# Reshaping a nanobody interface with the UPF0102 protein ARTSIC4J27_1722

The target, UPF0102 protein ARTSIC4J27_1722 from Micrococcales: MKSKDLLGRRGEDLAAGYLESLGMLVVERNWRCTEGEIDIVALDGDALVIAEVKTRRSLDYGHPFEAVGPEKLARLHRLGSAWCRDRELRMPLRRVDVIAVLDDGGGEPLVEHLKGVG

The starting nanobody: QVQLVESGGGVVQPGRSLRLSCAASGFVGNTIVMGWYRQAPGKQRELVASIFISGGSAYYADSVKGRFTISRDNSKNTMYLQMNSLKPEDTAVYYCAKVVKVSESVLLAVWGQGTQVTVSS

Structure prediction before any mutation:
Amino acid sequence: MKSKDLLGRRGEDLAAGYLESLGMLVVERNWRCTEGEIDIVALDGDALVIAEVKTRRSLDYGHPFEAVGPEKLARLHRLGSAWCRDRELRMPLRRVDVIAVLDDGGGEPLVEHLKGVG
Amino acid sequence: QVQLVESGGGVVQPGRSLRLSCAASGFVGNTIVMGWYRQAPGKQRELVASIFISGGSAYYADSVKGRFTISRDNSKNTMYLQMNSLKPEDTAVYYCAKVVKVSESVLLAVWGQGTQVTVSS
């Protein structure tokens, strides 16, 4: 397994744990369909949360937390709808969250949460 | 009013099996998903397995796939986690949780108190 794949899995684990620490309930991870993949499916009270995880290794460039563009956001919402259909659930309250994990492997990872980007 | 009680934890040697039970009492609404979570000392709580009532499909964390099986018995209002080929890294307090739909726009998450699983020589 390449180190990039290990970094991504650790980032998703950290993101899932972070969401749980906020009182959300993670109910599934790495769900796939023909249109793509959902990194984390969680519940925040009555809301279905589709969480997209972004993992970075380096602080060298001070990368700002990038906003999710309209097309990516629309796709994430379509994936949330597909998940609901697959699980035969009706979830009227839905949102997309982005979790940015910066993990250089040496110190405590930095987690940033953009709640409700759309 | 809804209570979940875990049982079946214990101390076992590596390679052995345990079966956890999660008995529910009370009723508040329609269950949509049930799951097992675990928390080792000094670590964040993690989802181990979940089962969706509609269709009965299950999710498993990569660390337990092929070893653990989640199931339910509706007649006894009980959920199970069969844990085979246990490893020391499975040592944790295991919690069951249930999400019920109380109304069209209201969900309720209910947690058990936890049961200790220790895998050691």
């Amino acid at each position: 397994m390449k180190s990039k794949d290990l970094l991504g899995r650790r980032g998703e684990d950290l993101a899932a744990g972070y969401l749980e620490s906020l009182g959300m309930l993670v109910v599934e991870r790495n769900w796939r369909c023909t249109e793509g993949e959902i990194d984390i499916v969680a519940l925040d009270g009555d809301a279905l949360v589709i969480a997209e995880v972004k993992t970075r290794r380096s602080l060298d460039y001070g990368h700002p937390f990038e906003a999710v563009g309209p097309e990516k956001l629309a796709r994430l919402h379509r994936l949330g709808s597909a998940w609901c259909r697959d699980r035969e659930l009706r979830m009227p309250l839905r949102r997309v969250d982005v979790i940015a994990v910066l993990d250089d492997g040496g110190g405590e990872p930095l987690v940033e949460h953009l709640k409700g980007v759309g | 009013q809804v209570q979940l009680v875990e049982s079946g934890g214990g101390v076992v040697q590596p390679g052995r099996s345990l079966r956890l039970s999660c008995a529910a009492s009370g009723f508040v609404g329609n269950t949509i998903v049930m799951g097992w979570y675990r928390q080792a000392p000094g670590k964040q709580r993690e989802l181990v397995a979940s089962i969706f009532i509609s269709g009965g499909s299950a999710y498993y964390a990569d660390s337990v796939k092929g070893r653990f099986t989640i199931s339910r018995d509706n007649s006894k209002n009980t959920m199970y986690l069969q844990m085979n080929s246990l490893k020391p890294e499975d040592t944790a307090v295991y919690y069951c949780a249930k999400v019920v739909k109380v109304s069209e726009s209201v969900l309720l998450a209910v947690w058990g108190q936890g049961t200790q699983v220790t895998v050691s020589s």

The site centres on the target's strand residues Leu25 to Arg29 and Leu43, bordered by helices and loops. The binder's framework lies across target Leu25 to Val27 and reaches Glu20. CDR2 meets target Val27 to Arg29 and the helix end around Arg87, while CDR3 runs from target Leu43 to the loops carrying Asp46 and Arg90. Numbering is sequential along each chain, with no antibody scheme.

All structures and outcomes here come from computed models of the interface, not from measurement. Each mutant is built on the working design, the best so far, and compared with it.

## The CDR loops around the strand

In the first mutant, E104D shortens a CDR3 glutamate that only grazes target Arg90 and Pro92. Relative to the starting design, the replacement makes the predicted interaction weaker. Asp104 brushes Pro92 alone, and binder Ser54 loses its hydrogen bond to target Glu88. The shorter acid may be less able to approach the positive charge of Arg90.

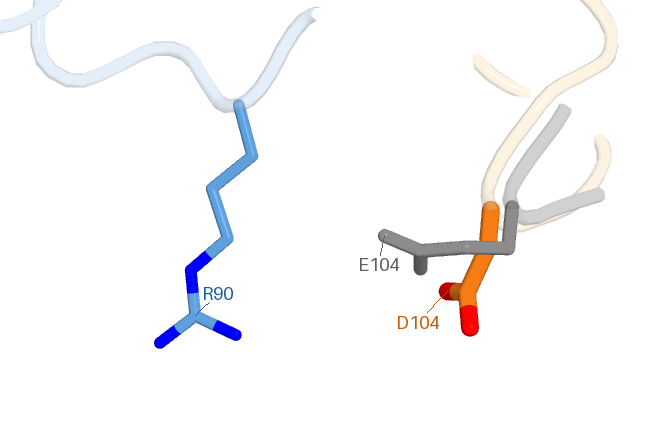
E104D beside target Arg90, with the old side chain gray, the new one orange and target residues blue. The close-ups each come from a single predicted structure, whose polar contacts are dashed; a bond that most other predictions lack is treated as absent in the text.

Y59R replaces the CDR2 tyrosine that rests against target Glu28 and Arg29. With it in place, the modelled binder greatly underperforms the working design. No reliable binding position emerges. Arginine might seem a good partner for Glu28, but it would also lie near Arg29, and it gives up the flat ring that probably suits this surface.

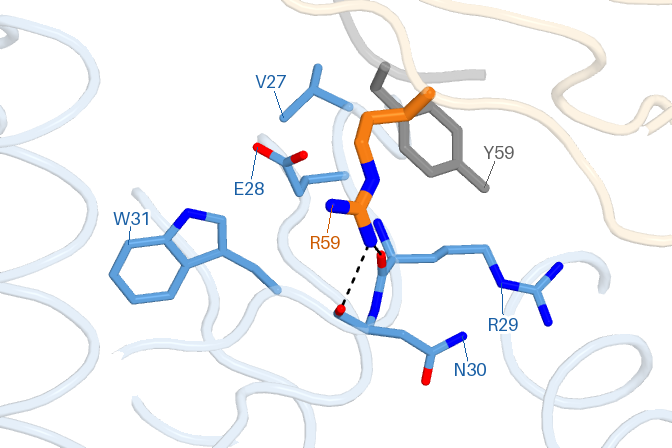
Y59R with target residues Val27 to Trp31.

V33D and S105I change two lightly engaged residues: CDR1 Val33 skims target Val27, and CDR3 Ser105 skims target Asp46. As a result of the pair, much predicted affinity is lost. The binder cannot be placed with confidence. A carboxylate beside the nonpolar Val27 could be costly, though this mutant does not separate the two replacements.

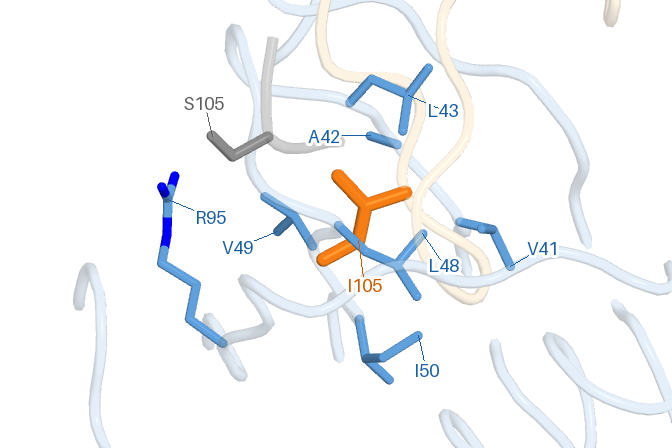
S105I, with the mutant laid onto the earlier design's pose and target residues including Val41, Leu43 and Arg95.

K101G removes the CDR3 side chain that hydrogen-bonds to the backbone of target Arg90. Once this change is made, the binder is expected to bind far more loosely. Its position on the target becomes uncertain. Glycine has no side chain to reach that backbone, and it may also make the loop too flexible.

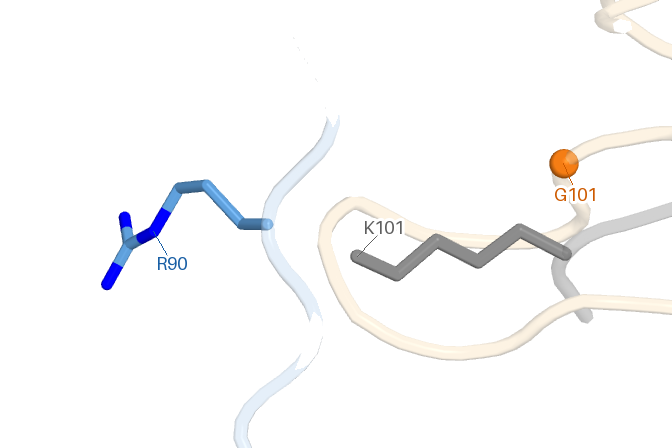
K101G beside target Arg90.

F52Y and S57G both fall in CDR2, where Phe52 nestles among target Val27, Glu28, Trp83 and Arg87, and Ser57 hydrogen-bonds to Arg87. Together they make the computed interaction weaker than that of the working design.

The binder shifts, leaving Tyr52 along target Val26 to Arg29 and Gly57 without a lasting contact. Binder Ile32 moves from target Leu89 to Arg87, and binder Tyr37 trades its hold on target Leu25 and Val26 for a hydrogen bond to Glu20. The added hydroxyl, the lost serine bond or both could drive the move.

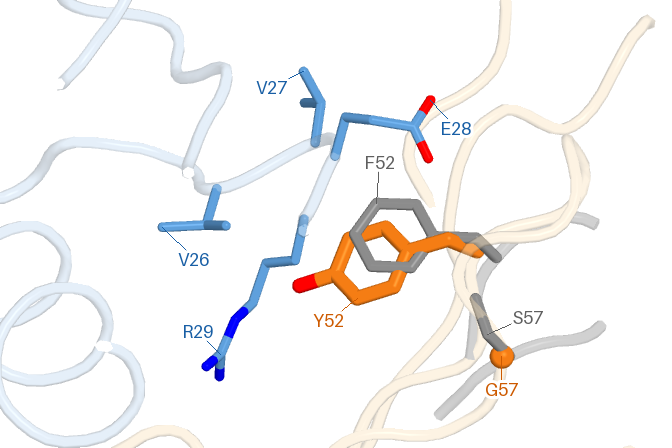
F52Y and S57G with target Val26 to Arg29, the old binder laid onto the new pose.

S57R and V99L enlarge that same serine and a CDR3 valine that sits against target Leu43. Carrying both, the binder is predicted to fall far short of the working design. There is no dependable pose to inspect, so repulsion from target Arg87 and crowding at Leu43 are only possibilities.

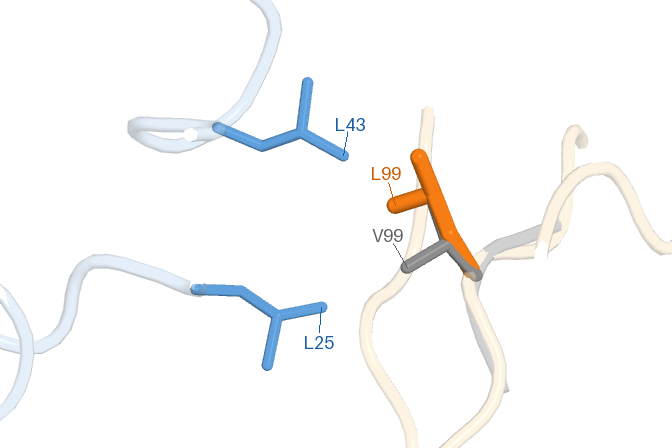
V99L near target Leu25 and Leu43, with the mutant laid onto the earlier design's pose.

## The helix end and neighbouring loops

K101R, still on the starting design, replaces the lysine bonded to the backbone of target Arg90. As a result, predicted affinity is gained, and this mutant becomes the working design. Arg101 keeps the backbone bond, while binder Ser54 loses its bond to target Glu88 and binder Leu107 comes away from target Leu43. The guanidinium group may donate its hydrogen bond with better geometry, but the contacts alone do not explain the gain.

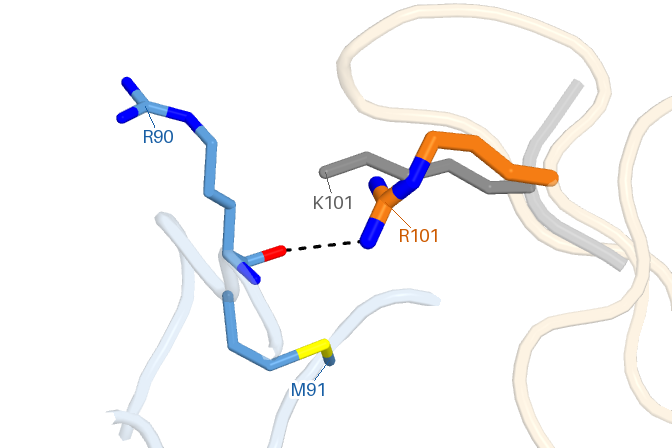
K101R with target Arg90 and Met91.

F52Y now comes alone, on a ring surrounded in this design by target Val27, Trp83, Arg87 and Leu89. Once the hydroxyl is added, the modelled binder holds the target much more loosely. It finds no convincing pose. This largely nonpolar pocket probably lacks room or a partner for the hydroxyl, which would also fit the earlier departure of Tyr52 from target Trp83.

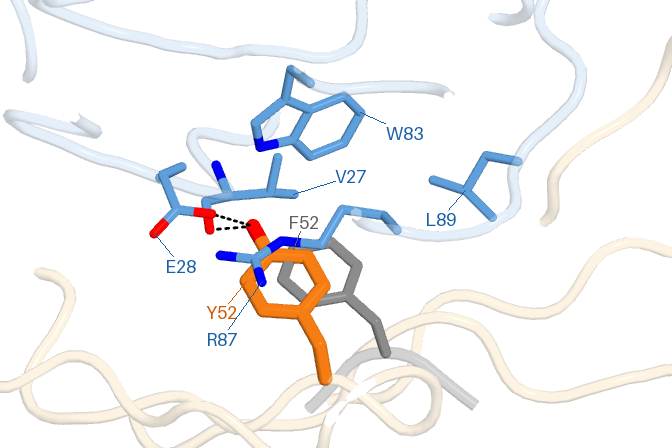
F52Y among target Val27, Glu28, Trp83, Arg87 and Leu89.

V33W comes with L107N. Binder Val33 lightly touches target Val27 and Leu43, while Leu107 lies against target Asp46 and bonds to it through its own backbone. Relative to the working design, the pair makes the predicted interaction far weaker.

Trp33 covers target Leu25 and Val27 and bonds to the Val27 backbone, but Asn107 only grazes target Asp46 and Met91. Although some polar contacts form elsewhere, binder Arg45 loses its salt bridge to target Glu20, and binder Ser50 and Ser57 lose their bonds to target Val27 and Arg87. The bulky indole may make its contacts at its neighbours' expense, though L107N could share the cost.

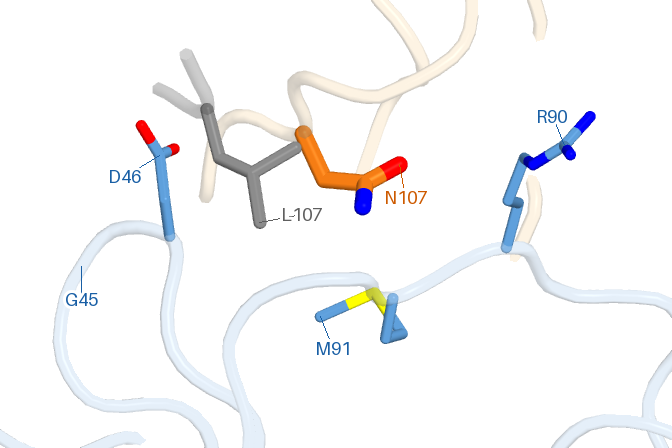
L107N with target Gly45, Asp46, Arg90 and Met91.

S54Y and Y59E alter the CDR2 serine resting on target Glu88 and the tyrosine over target Glu28 and Arg29. With both in place, the binder is computed to underperform the working design by a wide margin. Its placement is unresolved. Glu59 could repel target Glu28, and Tyr54 could be too large for its position.

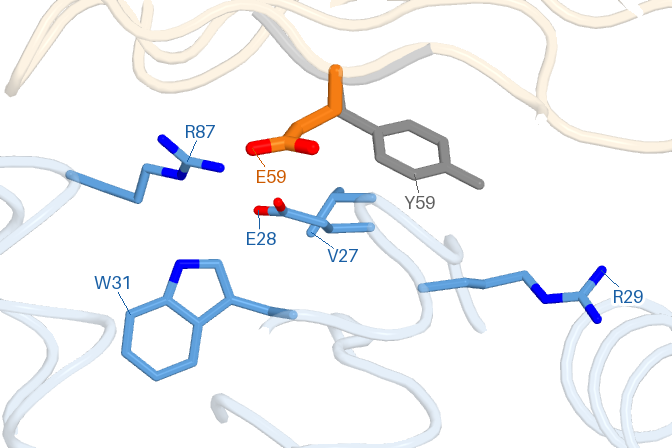
Y59E near target Glu28, Arg29 and Trp31, with the mutant laid onto the earlier design's pose.

S57K and R101Q replace the serine bonded to target Arg87 and the arginine bonded to the target's Arg90 backbone. Through this pair the binder gains predicted affinity, and both replacements enter the working design.

Lys57 forms a salt bridge with target Asp86 and lies along Arg87 despite their like charges. Gln101 preserves the backbone bond with a neutral amide. The Ser54 bond to target Glu88 and the Leu107 contact with target Leu43 return, and binder Glu104 settles against target Pro92. The salt bridge is an attractive explanation, but neither replacement can be credited alone.

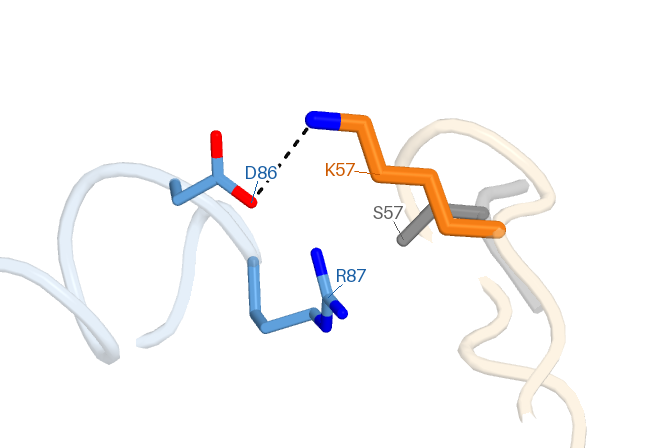
S57K with target Asp86 and Arg87.

## The Leu43 patch and the Arg29 edge

L107N by itself replaces a leucine that now touches target Leu43, Asp46 and Met91. Once asparagine is there, the binder is predicted to bind more loosely. Asn107 retains the main-chain bond to Asp46 and adds a bond to the backbone of target Gly45, but the nonpolar packing disappears, as does the Glu104 contact with target Pro92. The new bond apparently does not repay those losses.

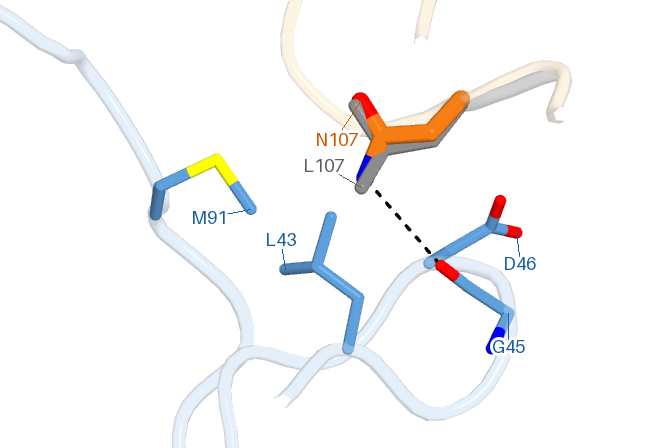
L107N with target Leu43, Gly45, Asp46 and Met91.

V99L and L107N together change both CDR3 residues that lean on target Leu43. They make the modelled interaction much weaker than that of the working design. Leu99 still meets Leu43, Asn107 keeps only its main-chain bond to target Asp46, and Gln101 lets go of target Arg90. Since L107N alone costs less, V99L seems to add harm, perhaps because its extra bulk displaces the loop.

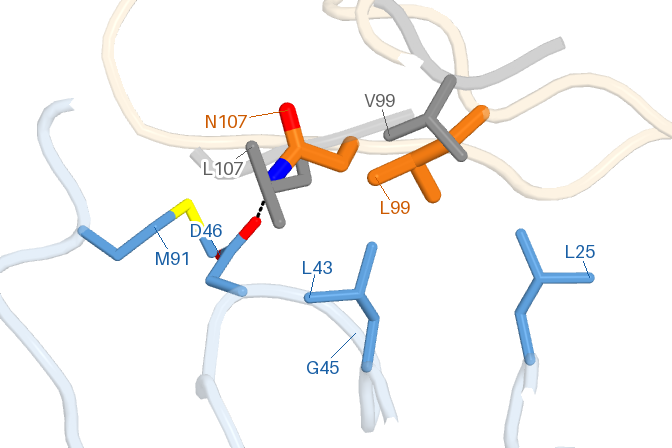
V99L and L107N with target Leu25, Leu43, Asp46 and Met91.

G55N and Y59N replace a CDR2 glycine with no stable target contact and the tyrosine covering target Glu28 and Arg29. With these asparagines in place, the binder is expected to perform far below the working design. Asn55 only brushes target Asp86 and Arg87. Asn59 touches Glu28 and bonds to the Arg29 backbone, and binder Ser54 switches its bond from target Glu88 to the Arg87 backbone. Losing either the ring's broad surface or glycine's conformational freedom could be responsible.

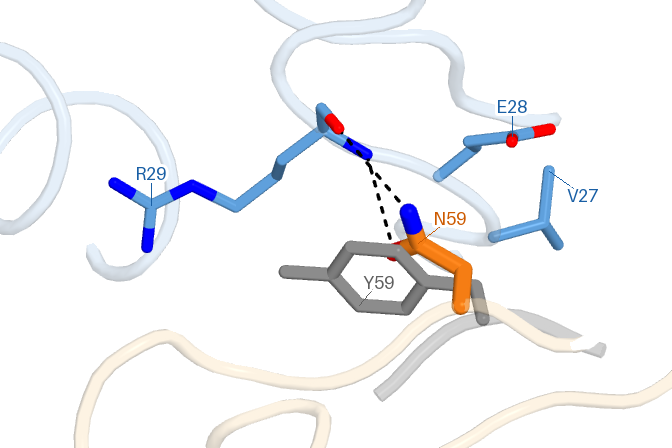
Y59N with target Val27, Glu28 and Arg29.

## The CDR3 tip and the rim of the site

S105I and V106S change the tip of CDR3, where both residues skim target Asp46 and Ser105 also skims Pro92 and Leu93. Predicted affinity is essentially neither gained nor lost, so the working design stays. Ile105 and Ser106 keep the same faint contacts, although Glu104 slips off target Pro92. These positions are probably too peripheral to matter much.

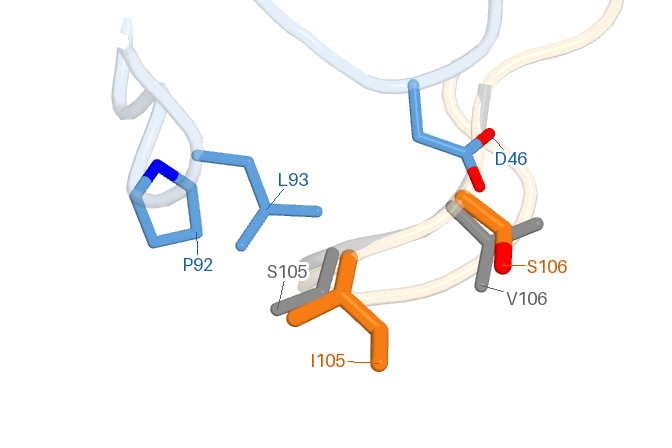
S105I and V106S with target Asp46, Pro92 and Leu93.

Y59K puts lysine in place of the ring lying on target Glu28 and Arg29. After this replacement, the binder is computed to bind far more loosely. No trustworthy pose results. Given the similar result with arginine, a flexible positive side chain appears to be no substitute for aromatic packing here.

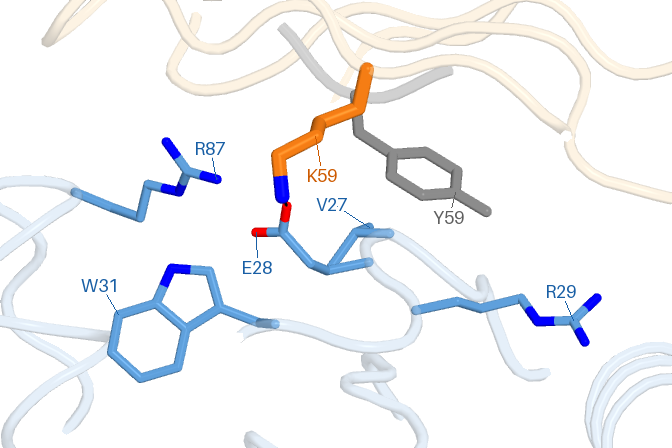
Y59K with target Val27, Glu28, Arg29, Trp31 and Arg87.

S105I alone enlarges the serine that hovers near target Asp46, Pro92 and Leu93. It leaves the predicted interaction about as strong as in the working design and is not carried forward. Ile105 does settle against Leu93, but that contact seems to add little. This tolerance points to V33D as the likelier problem in their earlier pairing, although the background differs.

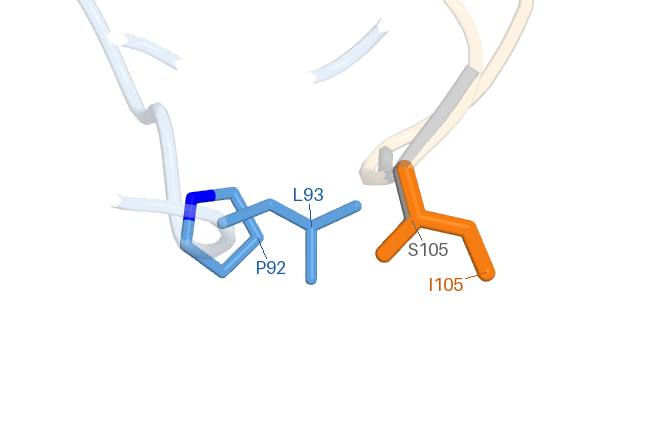
S105I with target Pro92 and Leu93.

Q101D replaces the glutamine bonded to the backbone of target Arg90. With aspartate in place, the modelled binder underperforms the working design. Asp101 makes no persistent contact. Binder Ser105 takes over from Glu104 against target Pro92, and Ser54 loses its bond to target Glu88. Unlike lysine, arginine and glutamine, aspartate is short and has no side-chain donor for a backbone carbonyl, which probably explains the loss.

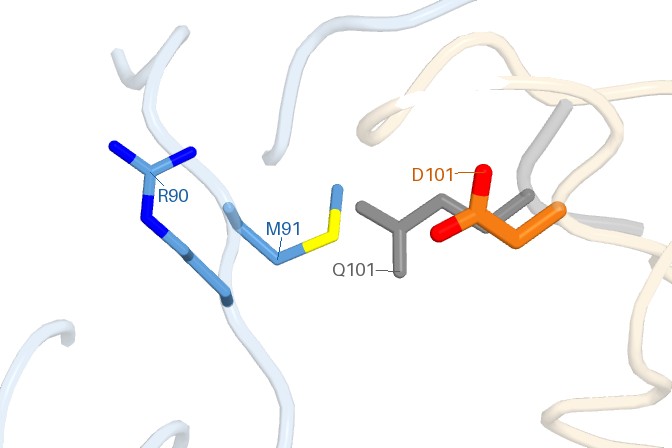
Q101D with target Arg90 and Met91.

## The whole interface

The best design carries S57K and K101Q, the latter reached by way of arginine. It is predicted to bind far better than the start, and its interface is modelled with confidence, including a salt bridge from binder Glu104 to target Arg90.

Its sequence: QVQLVESGGGVVQPGRSLRLSCAASGFVGNTIVMGWYRQAPGKQRELVASIFISGGKAYYADSVKGRFTISRDNSKNTMYLQMNSLKPEDTAVYYCAKVVQVSESVLLAVWGQGTQVTVSS

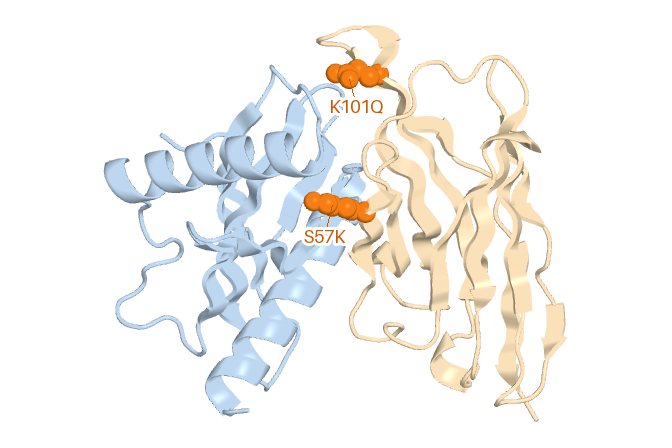
The final complex, with the target pale blue, the binder pale orange and the side chains that differ from the start as orange spheres.

The predictions favor aromatic packing from CDR2, with Phe52 between target Val27 and Trp83 and Tyr59 across target Glu28 and Arg29. In CDR3 they favor the compact Val99 and nonpolar Leu107 around target Leu43. Framework Tyr37, Arg45, Leu47 and Trp111 complete the modelled interface, though their contributions are untested.

Around this core, the models prefer a long hydrogen-bond donor at binder position 101, not necessarily charged, and glutamate over aspartate at 104. Lys57, reaching target Asp86, is favored in combination with Gln101. Binder positions 105 and 106 appear tolerant.

The predictions argue against a hydroxyl on the ring at 52, positive charge in place of Tyr59, glycine or aspartate at 101, and asparagine at 107. From paired replacements, and so less certainly, they also discourage aspartate or tryptophan at 33, glutamate or asparagine at 59, and leucine at 99. On this surface they favor keeping the existing packing over trading it for a new hydrogen bond.